A tryptophan set in a helix, just past a short loop, is the most distinctive residue of this site. The target was an RNA polymerase sigma-70 region 2 domain-containing protein from a Verrucomicrobiota bacterium, and the binder was a nanobody. All structures and outcomes here were computed, and none was measured.

Target sequence: MDNHEQFTRRWTEAQPIVAGYINAVVADFQEAEDLLQNVAVILLRKFPEYDAQRPFVAWAIGIAKREVLMARRHHARNFLCYPTIAMDNKNVIDNRGHR

Starting nanobody, numbered sequentially along the chain: EVQLVESGGGLVQPGGSLRLSCAASGFTFDDYAMAWFRQAPGKEREFVAESLFPDIMFYGASVVGRFTMSRDDSKNTVYLQMNSLRAEDTAVYYCAAVLILGPSSKFEYWGQGTLVTVSS

Structure prediction before any mutation:
């Protein structure tokens, strides 16, 4: 059984959990779908280095959190330049949930 | 310098309990996933438990329901409460750490281990 088959089996089990995490923190359906695909691509590319003794889903959720944070930094930068005034929303400057 | 120091191992009878501790230093504790692994003589290292986030814990199938992992961020310490111990739980138990937001699945820091012996 090659790496792609082994990856597919592990990803099939992890995907609902990873998707649940992303959907809980990303409101835009299309953005959430794009992030989930990005996570799958990253995991596939790094799968040869995967430590089989660690739960695959734990690694996958860590990658998903990283991708969500990277996407929020991009949105936050664009948001800070413009949308705070346009949205009239006091909470739009939440940086990483540290507020 | 990163250090992970396990303690609490010893000899215990089947059905007994032990609590392992792992004190961490030399890194920002909150940035790391913490885990317990074990290795019996002549066998491959086996995953026991992982604390990825404060409220997300993973357990190996052989220990789920019997072992409970916890962490105390104020003491930079993780614990493994081991109940209903069996002879097959005999192993050296290792604490390990990996960056939560890093891309690697491989734990980068390891303790020296603490021996747990379950014997009548």
């Amino acid at each position: 059984m090659d790496n792609h088959e082994q990856f597919t089996r592990r990803w099939t089990e992890a995907q609902p959990i990873v998707a649940g995490y992303i959907n809980a923190v990303v409101a835009d359906f299309q953005e959430a779908e794009d992030l989930l695909q990005n996570v799958a691509v990253i995991l596939l590319r790094k799968f040869p280095e995967y430590d089989a003794q660690r739960p695959f889903v734990a690694w996958a959720i860590g990658i998903a959190k990283r991708e969500v944070l990277m996407a929020r930094r991009h949105h936050a930068r664009n948001f800070l330049c413009y949308p705070t005034i346009a949205m009239d929303n006091k909470n739009v400057i939440d940086n990483r949930g540290h507020r | 310098e990163v250090q992970l120091v396990e303690s609490g191992g010893g000899l215990v009878q089947p059905g007994g309990s032990l609590r392992l501790s792992c004190a961490a230093s030399g890194f920002t504790f909150d940035d790391y996933a913490m885990a317990w692994f074990r290795q019996a003589p002549g066998k491959e290292r086996e995953f026991v438990a992982e604390s990825l986030f404060p409220d997300i814990m993973f357990y190996g199938a052989s220990v789920v329901g019997r072992f409970t992992m916890s962490r105390d961020d104020s003491k930079n310490t993780v614990y493994l409460q081991m109940n209903s111990l069996r002879a097959e739980d005999t192993a050296v138990y290792y604490c390990a750490a990996v960056l939560i937001l890093g891309p690697s699945s491989k734990f980068e820091y390891w303790g020296q281990g603490t021996l747990v012996t379950v014997s009548s």

## Variant 1: F58Q

The binder's Phe58, in CDR2, lay against the target's Pro55, Val57 and Ala58. The predicted affinity of F58Q declined from that of the starting design, the running best at this point. No reliable pose emerged, perhaps because a polar amide was a poor substitute for a ring on this nonpolar patch.

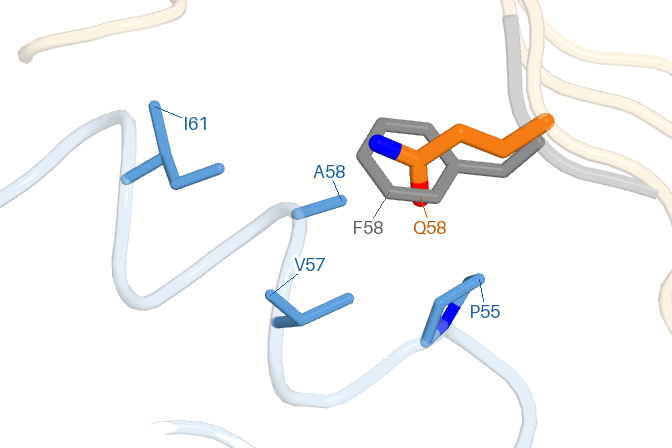
F58Q laid onto the earlier pose by target Pro55, Val57, Ala58 and Ile61, with the old side chain gray, the new one orange and target residues blue. Here and below, any dashes link polar atoms that lie close in one sampled model; the discussion ignores those that don't recur across predictions.

## Variant 2: I56L

Ile56, also in CDR2, had no consistent contact with the target. With I56L made, binding was predicted to improve, and this became the running best. Leucine reached the target's Ile61, probably because branching farther from the backbone suited that hydrophobic neighbor.

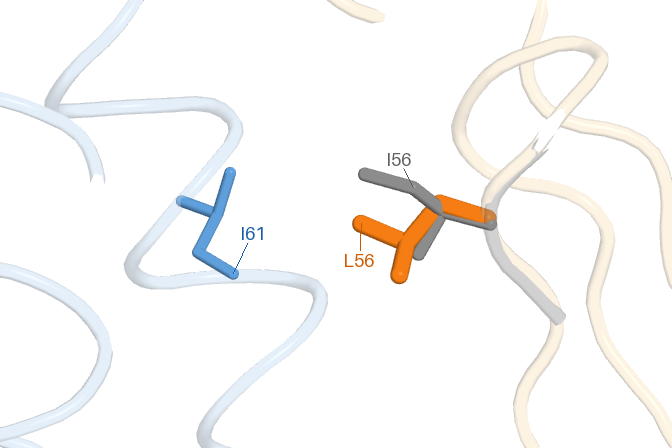
I56L beside target Ile61.

## Variant 3: S105R

Ser105 in CDR3 hydrogen-bonded to the backbone of target Glu49 and Asp51 and nestled against Tyr50 and Trp59. For S105R, expected binding was far weaker than the running best's. The model could not place the binder confidently. Arginine was presumably too long for this niche, despite the acidic residues nearby.

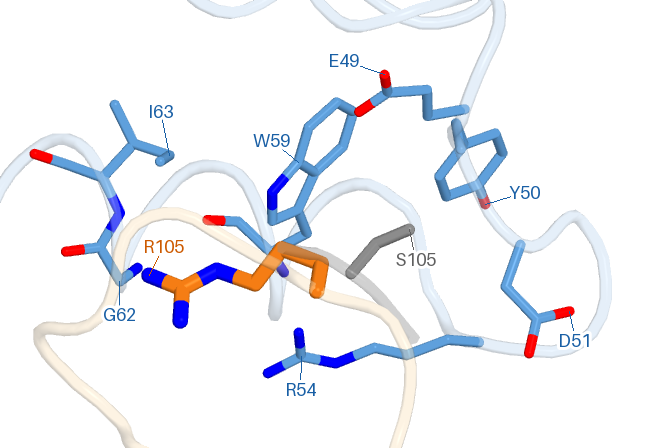
S105R laid onto the earlier pose near target Glu49, Tyr50, Asp51 and Trp59.

## Variant 4: I100W

Ile100 in CDR3 only grazed target Gly62 and Lys65. Predicted recognition of the target deteriorated sharply with I100W, and no dependable pose remained. Such light contacts explain little, though the indole may have crowded the helix or disturbed CDR3.

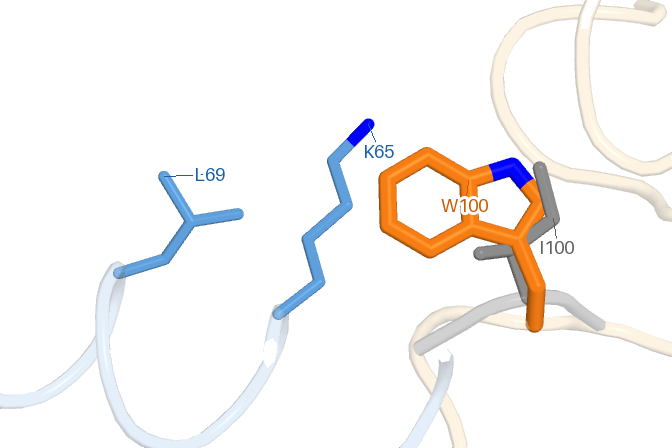
I100W laid onto the earlier pose near target Lys65 and Leu69.

## Variant 5: F58Y

This substitution added a hydroxyl to the ring resting on target Pro55, Val57 and Ala58. My read of the prediction for F58Y was a large loss in affinity. The pose was uncertain here too, suggesting that aromaticity was not enough and that the patch disfavored even a small polar addition.

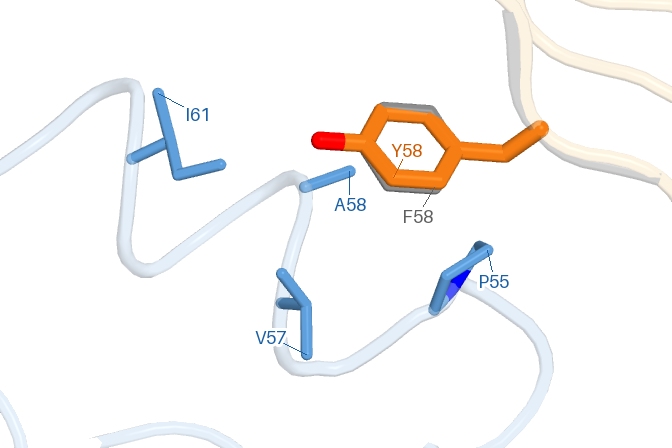
F58Y laid onto the earlier pose by target Pro55, Val57, Ala58 and Ile61.

## Variant 6: S105K

Lysine replaced the serine that bonded to the target loop's backbone beside Tyr50 and Trp59. Swapping in S105K gave a much weaker predicted binder, with no settled pose. Like arginine, lysine probably could neither fit nor reproduce the hydroxyl's short-range hydrogen bonds.

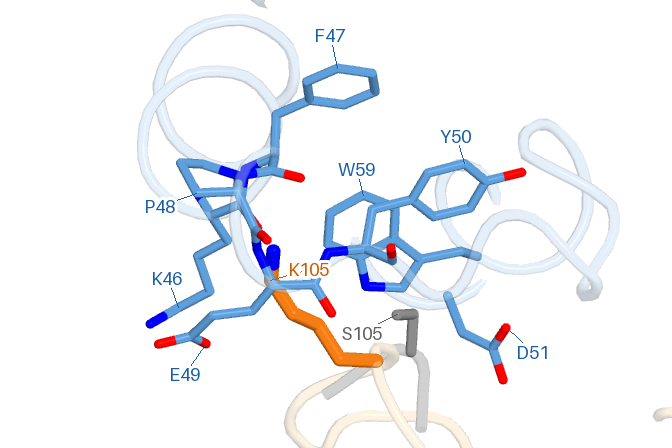
S105K laid onto the earlier pose near target Glu49, Tyr50, Asp51 and Trp59.

## Variant 7: E50D

The binder's Glu50, in CDR2, formed a salt bridge with target Arg54. Computed affinity for E50D fell far below the running best's, and the complex could not be modelled with confidence. Aspartate kept the charge but was one methylene shorter, so reach was the likely problem.

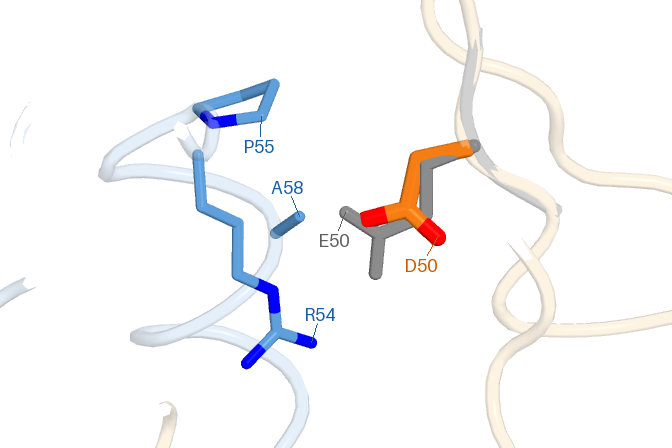
E50D laid onto the earlier pose near target Arg54, Pro55 and Ala58.

## Variant 8: S105L

Here a hydrocarbon side chain replaced the serine next to target Glu49, Tyr50, Asp51 and Trp59. With S105L in place, modelled binding was severely compromised, and no trustworthy pose appeared. Since neutral leucine fared like arginine and lysine, added bulk or the missing hydroxyl seemed a better explanation than charge.

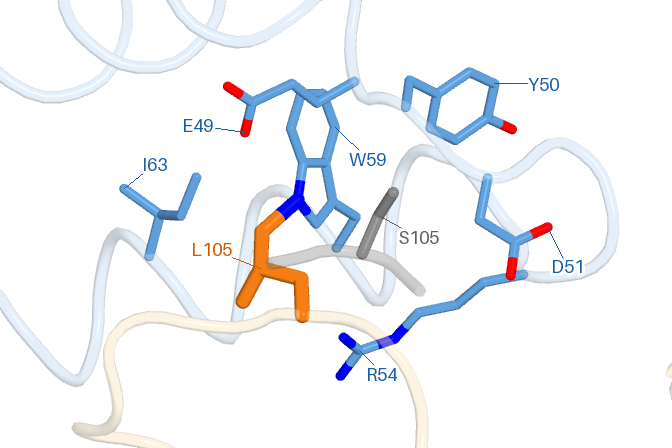
S105L near target Glu49, Tyr50, Asp51 and Trp59.

## Variant 9: F58R

Arginine took the place of the phenyl ring covering target Pro55, Val57 and Ala58. For F58R, expected binding was much weaker than the running best's. No convincing pose was found, consistent with a nonpolar surface that offered nothing to offset burying a charge.

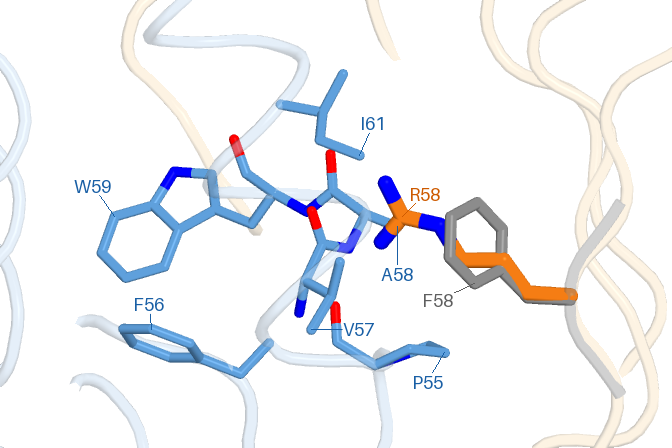
F58R laid onto the earlier pose by target Pro55, Val57, Ala58 and Ile61.

## Variant 10: F53N

Phe53 in CDR2 leaned on target Ile61 and Lys65. Under F53N, recognition was predicted to deteriorate. Asparagine only brushed Lys65, and the binder's neighboring Leu52 lost contact with target Ala58. The ring had probably both covered the helix and helped seat CDR2.

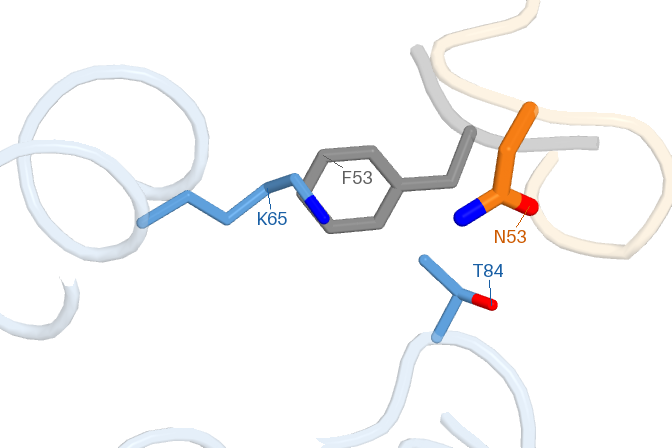
F53N near target Lys65 and Thr84, with the old binder laid onto the new pose.

## Variant 11: S104R

Ser104 in CDR3 made only glancing contact with target Arg54 and Trp59. I read the prediction for S104R as a loss in affinity. Arginine touched the same residues just as lightly, and the pose shifted. The binder's Ser105 gained a backbone hydrogen bond to Arg54, and its Lys106 met target Asp51, so the contacts did not explain the decline.

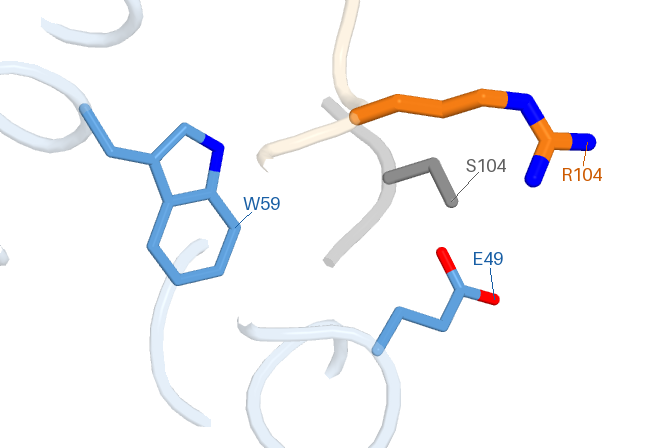
S104R near target Glu49 and Trp59.

## Variant 12: F107L

Phe107 in CDR3 rested against target Arg54. Swapping in F107L left a far weaker predicted binder, with no credible pose. A flat ring can stack on arginine and make a cation-pi interaction, which may be why hydrophobicity alone fell short.

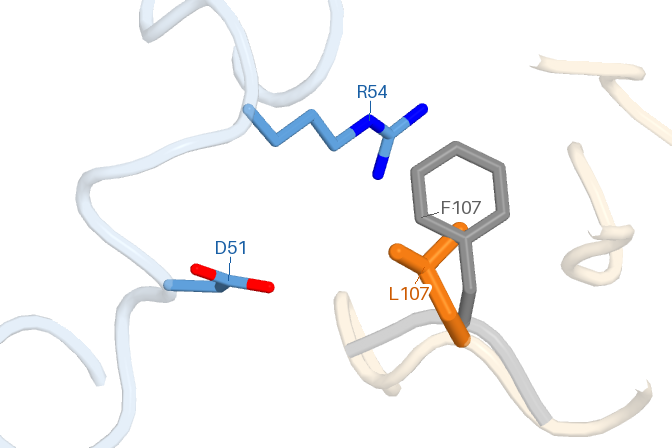
F107L laid onto the earlier pose near target Asp51 and Arg54.

## Variant 13: P103L

Pro103 in CDR3 contacted target Lys46 and made a backbone hydrogen bond to Trp59. Predicted affinity for P103L improved on the running best, so it was carried forward alongside I56L. The pose shifted, and leucine kept both interactions while reaching Ile63 and Arg66. It probably filled space between the helices that proline could not.

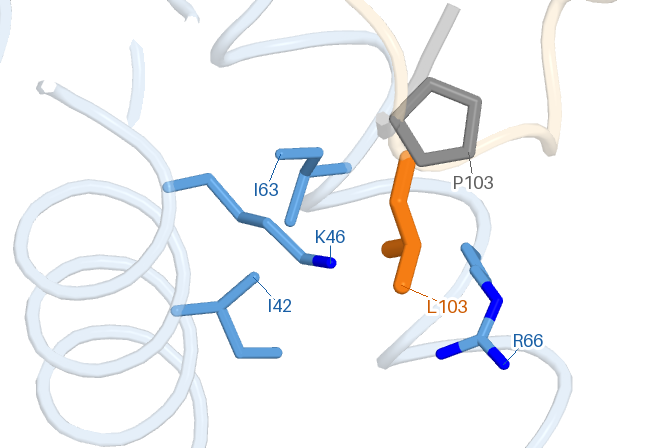
P103L among target Ile42, Lys46, Ile63 and Arg66.

## Variant 14: L56I

In the shifted pose, the binder's Leu56 sat against target Tyr82. With L56I restoring the original residue, binding was predicted to suffer badly. Isoleucine merely skimmed Tyr82, Pro83 and Ile85, although the binder's Leu52 picked up target Gly62. Leucine was thus favored in both backgrounds, plausibly for its shape, since its partner had changed.

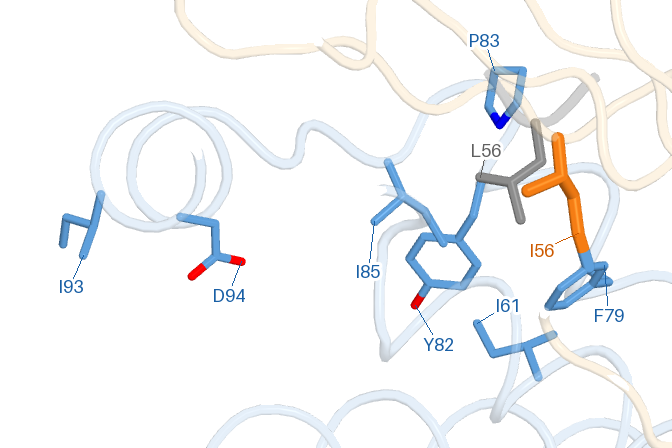
L56I near target Ile61, Tyr82, Pro83 and Ile85.

## Variant 15: L101T

Leu101 in CDR3 touched target Lys65, Arg66 and Leu69, with a backbone hydrogen bond to Arg66. For L101T, expected binding was stronger than the running best's, and the substitution was kept. Threonine held on to Lys65 and Arg66 but gave up Leu69 and the hydrogen bond. The pose shifted, and the binder's framework Arg45 gained a salt bridge to target Asp51. The smaller side chain may have let the whole nanobody settle differently.

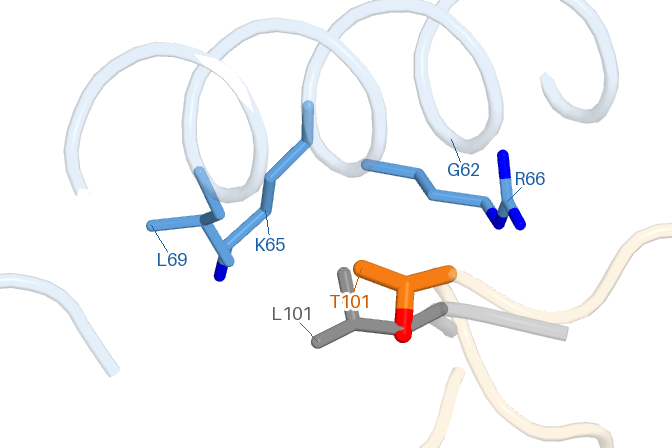
L101T near target Gly62, Lys65, Arg66 and Leu69.

## Variant 16: F58V

Phe58 still spanned target Pro55, Val57 and Ala58. With F58V, predicted recognition deteriorated steeply. Valine retained only Pro55, the pose moved, and the binder's Arg45 lost its salt bridge. The binder's Tyr59 and Ala61 formed backbone hydrogen bonds with target Val92 and Lys90 respectively, and Tyr59 met Asp94, but these evidently did not compensate. Together with glutamine, tyrosine and arginine, valine suggested that this position needed both a nonpolar surface and phenylalanine's size.

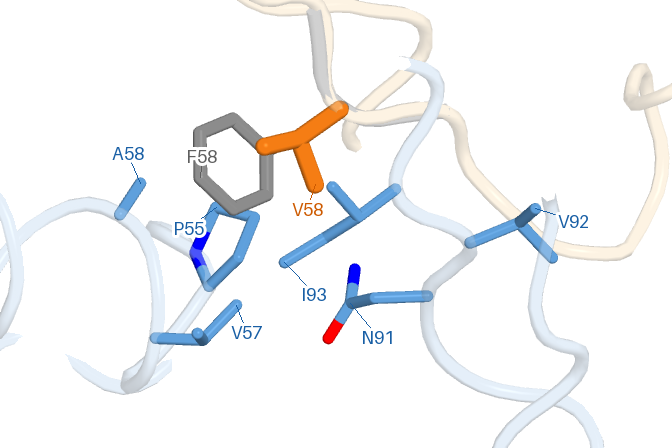
F58V near target Pro55, Val57, Ala58 and Val92, with the old binder laid onto the new pose.

## The best design and what the target wants

The best design carried I56L/L101T/P103L. It was predicted to bind far better than the starting nanobody, with a confidently modelled interface.

Final sequence: EVQLVESGGGLVQPGGSLRLSCAASGFTFDDYAMAWFRQAPGKEREFVAESLFPDLMFYGASVVGRFTMSRDDSKNTVYLQMNSLRAEDTAVYYCAAVLITGLSSKFEYWGQGTLVTVSS

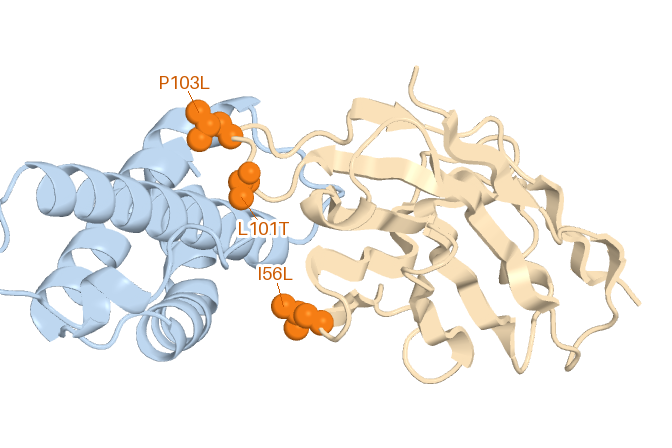
The final complex, with the target pale blue, the binder pale orange and the side chains that differ from the start as orange spheres.

Along the target's loop, the predictions favored a precise fit. Target Arg54 was best served by the binder's long acidic Glu50 and aromatic Phe107, and the niche by Tyr50, Asp51 and Trp59 by the small hydroxyl-bearing Ser105. The binder's framework also took part, with Arg45 pairing with Asp51, Phe37 meeting Gln53 and Phe47 meeting Gln53 and Pro55, though these positions were never varied.

Toward the helices, the predictions favored Phe58 over target Pro55, Val57 and Ala58, and Phe53 against Tyr21, Ile61 and Lys65, with the binder's Leu52 alongside. They preferred leucine at binder position 103, between target Lys46 and Arg66, and the smaller threonine at 101. Leucine was also preferred at 56, although it had no steady contact in the final model.

The changes they disfavored in the binder were larger side chains at 100, 104 and 105, a shorter acid at 50, and loss of the ring at 53 or 107. At 58, polar, charged and smaller replacements all lowered predicted binding, even one as close as tyrosine.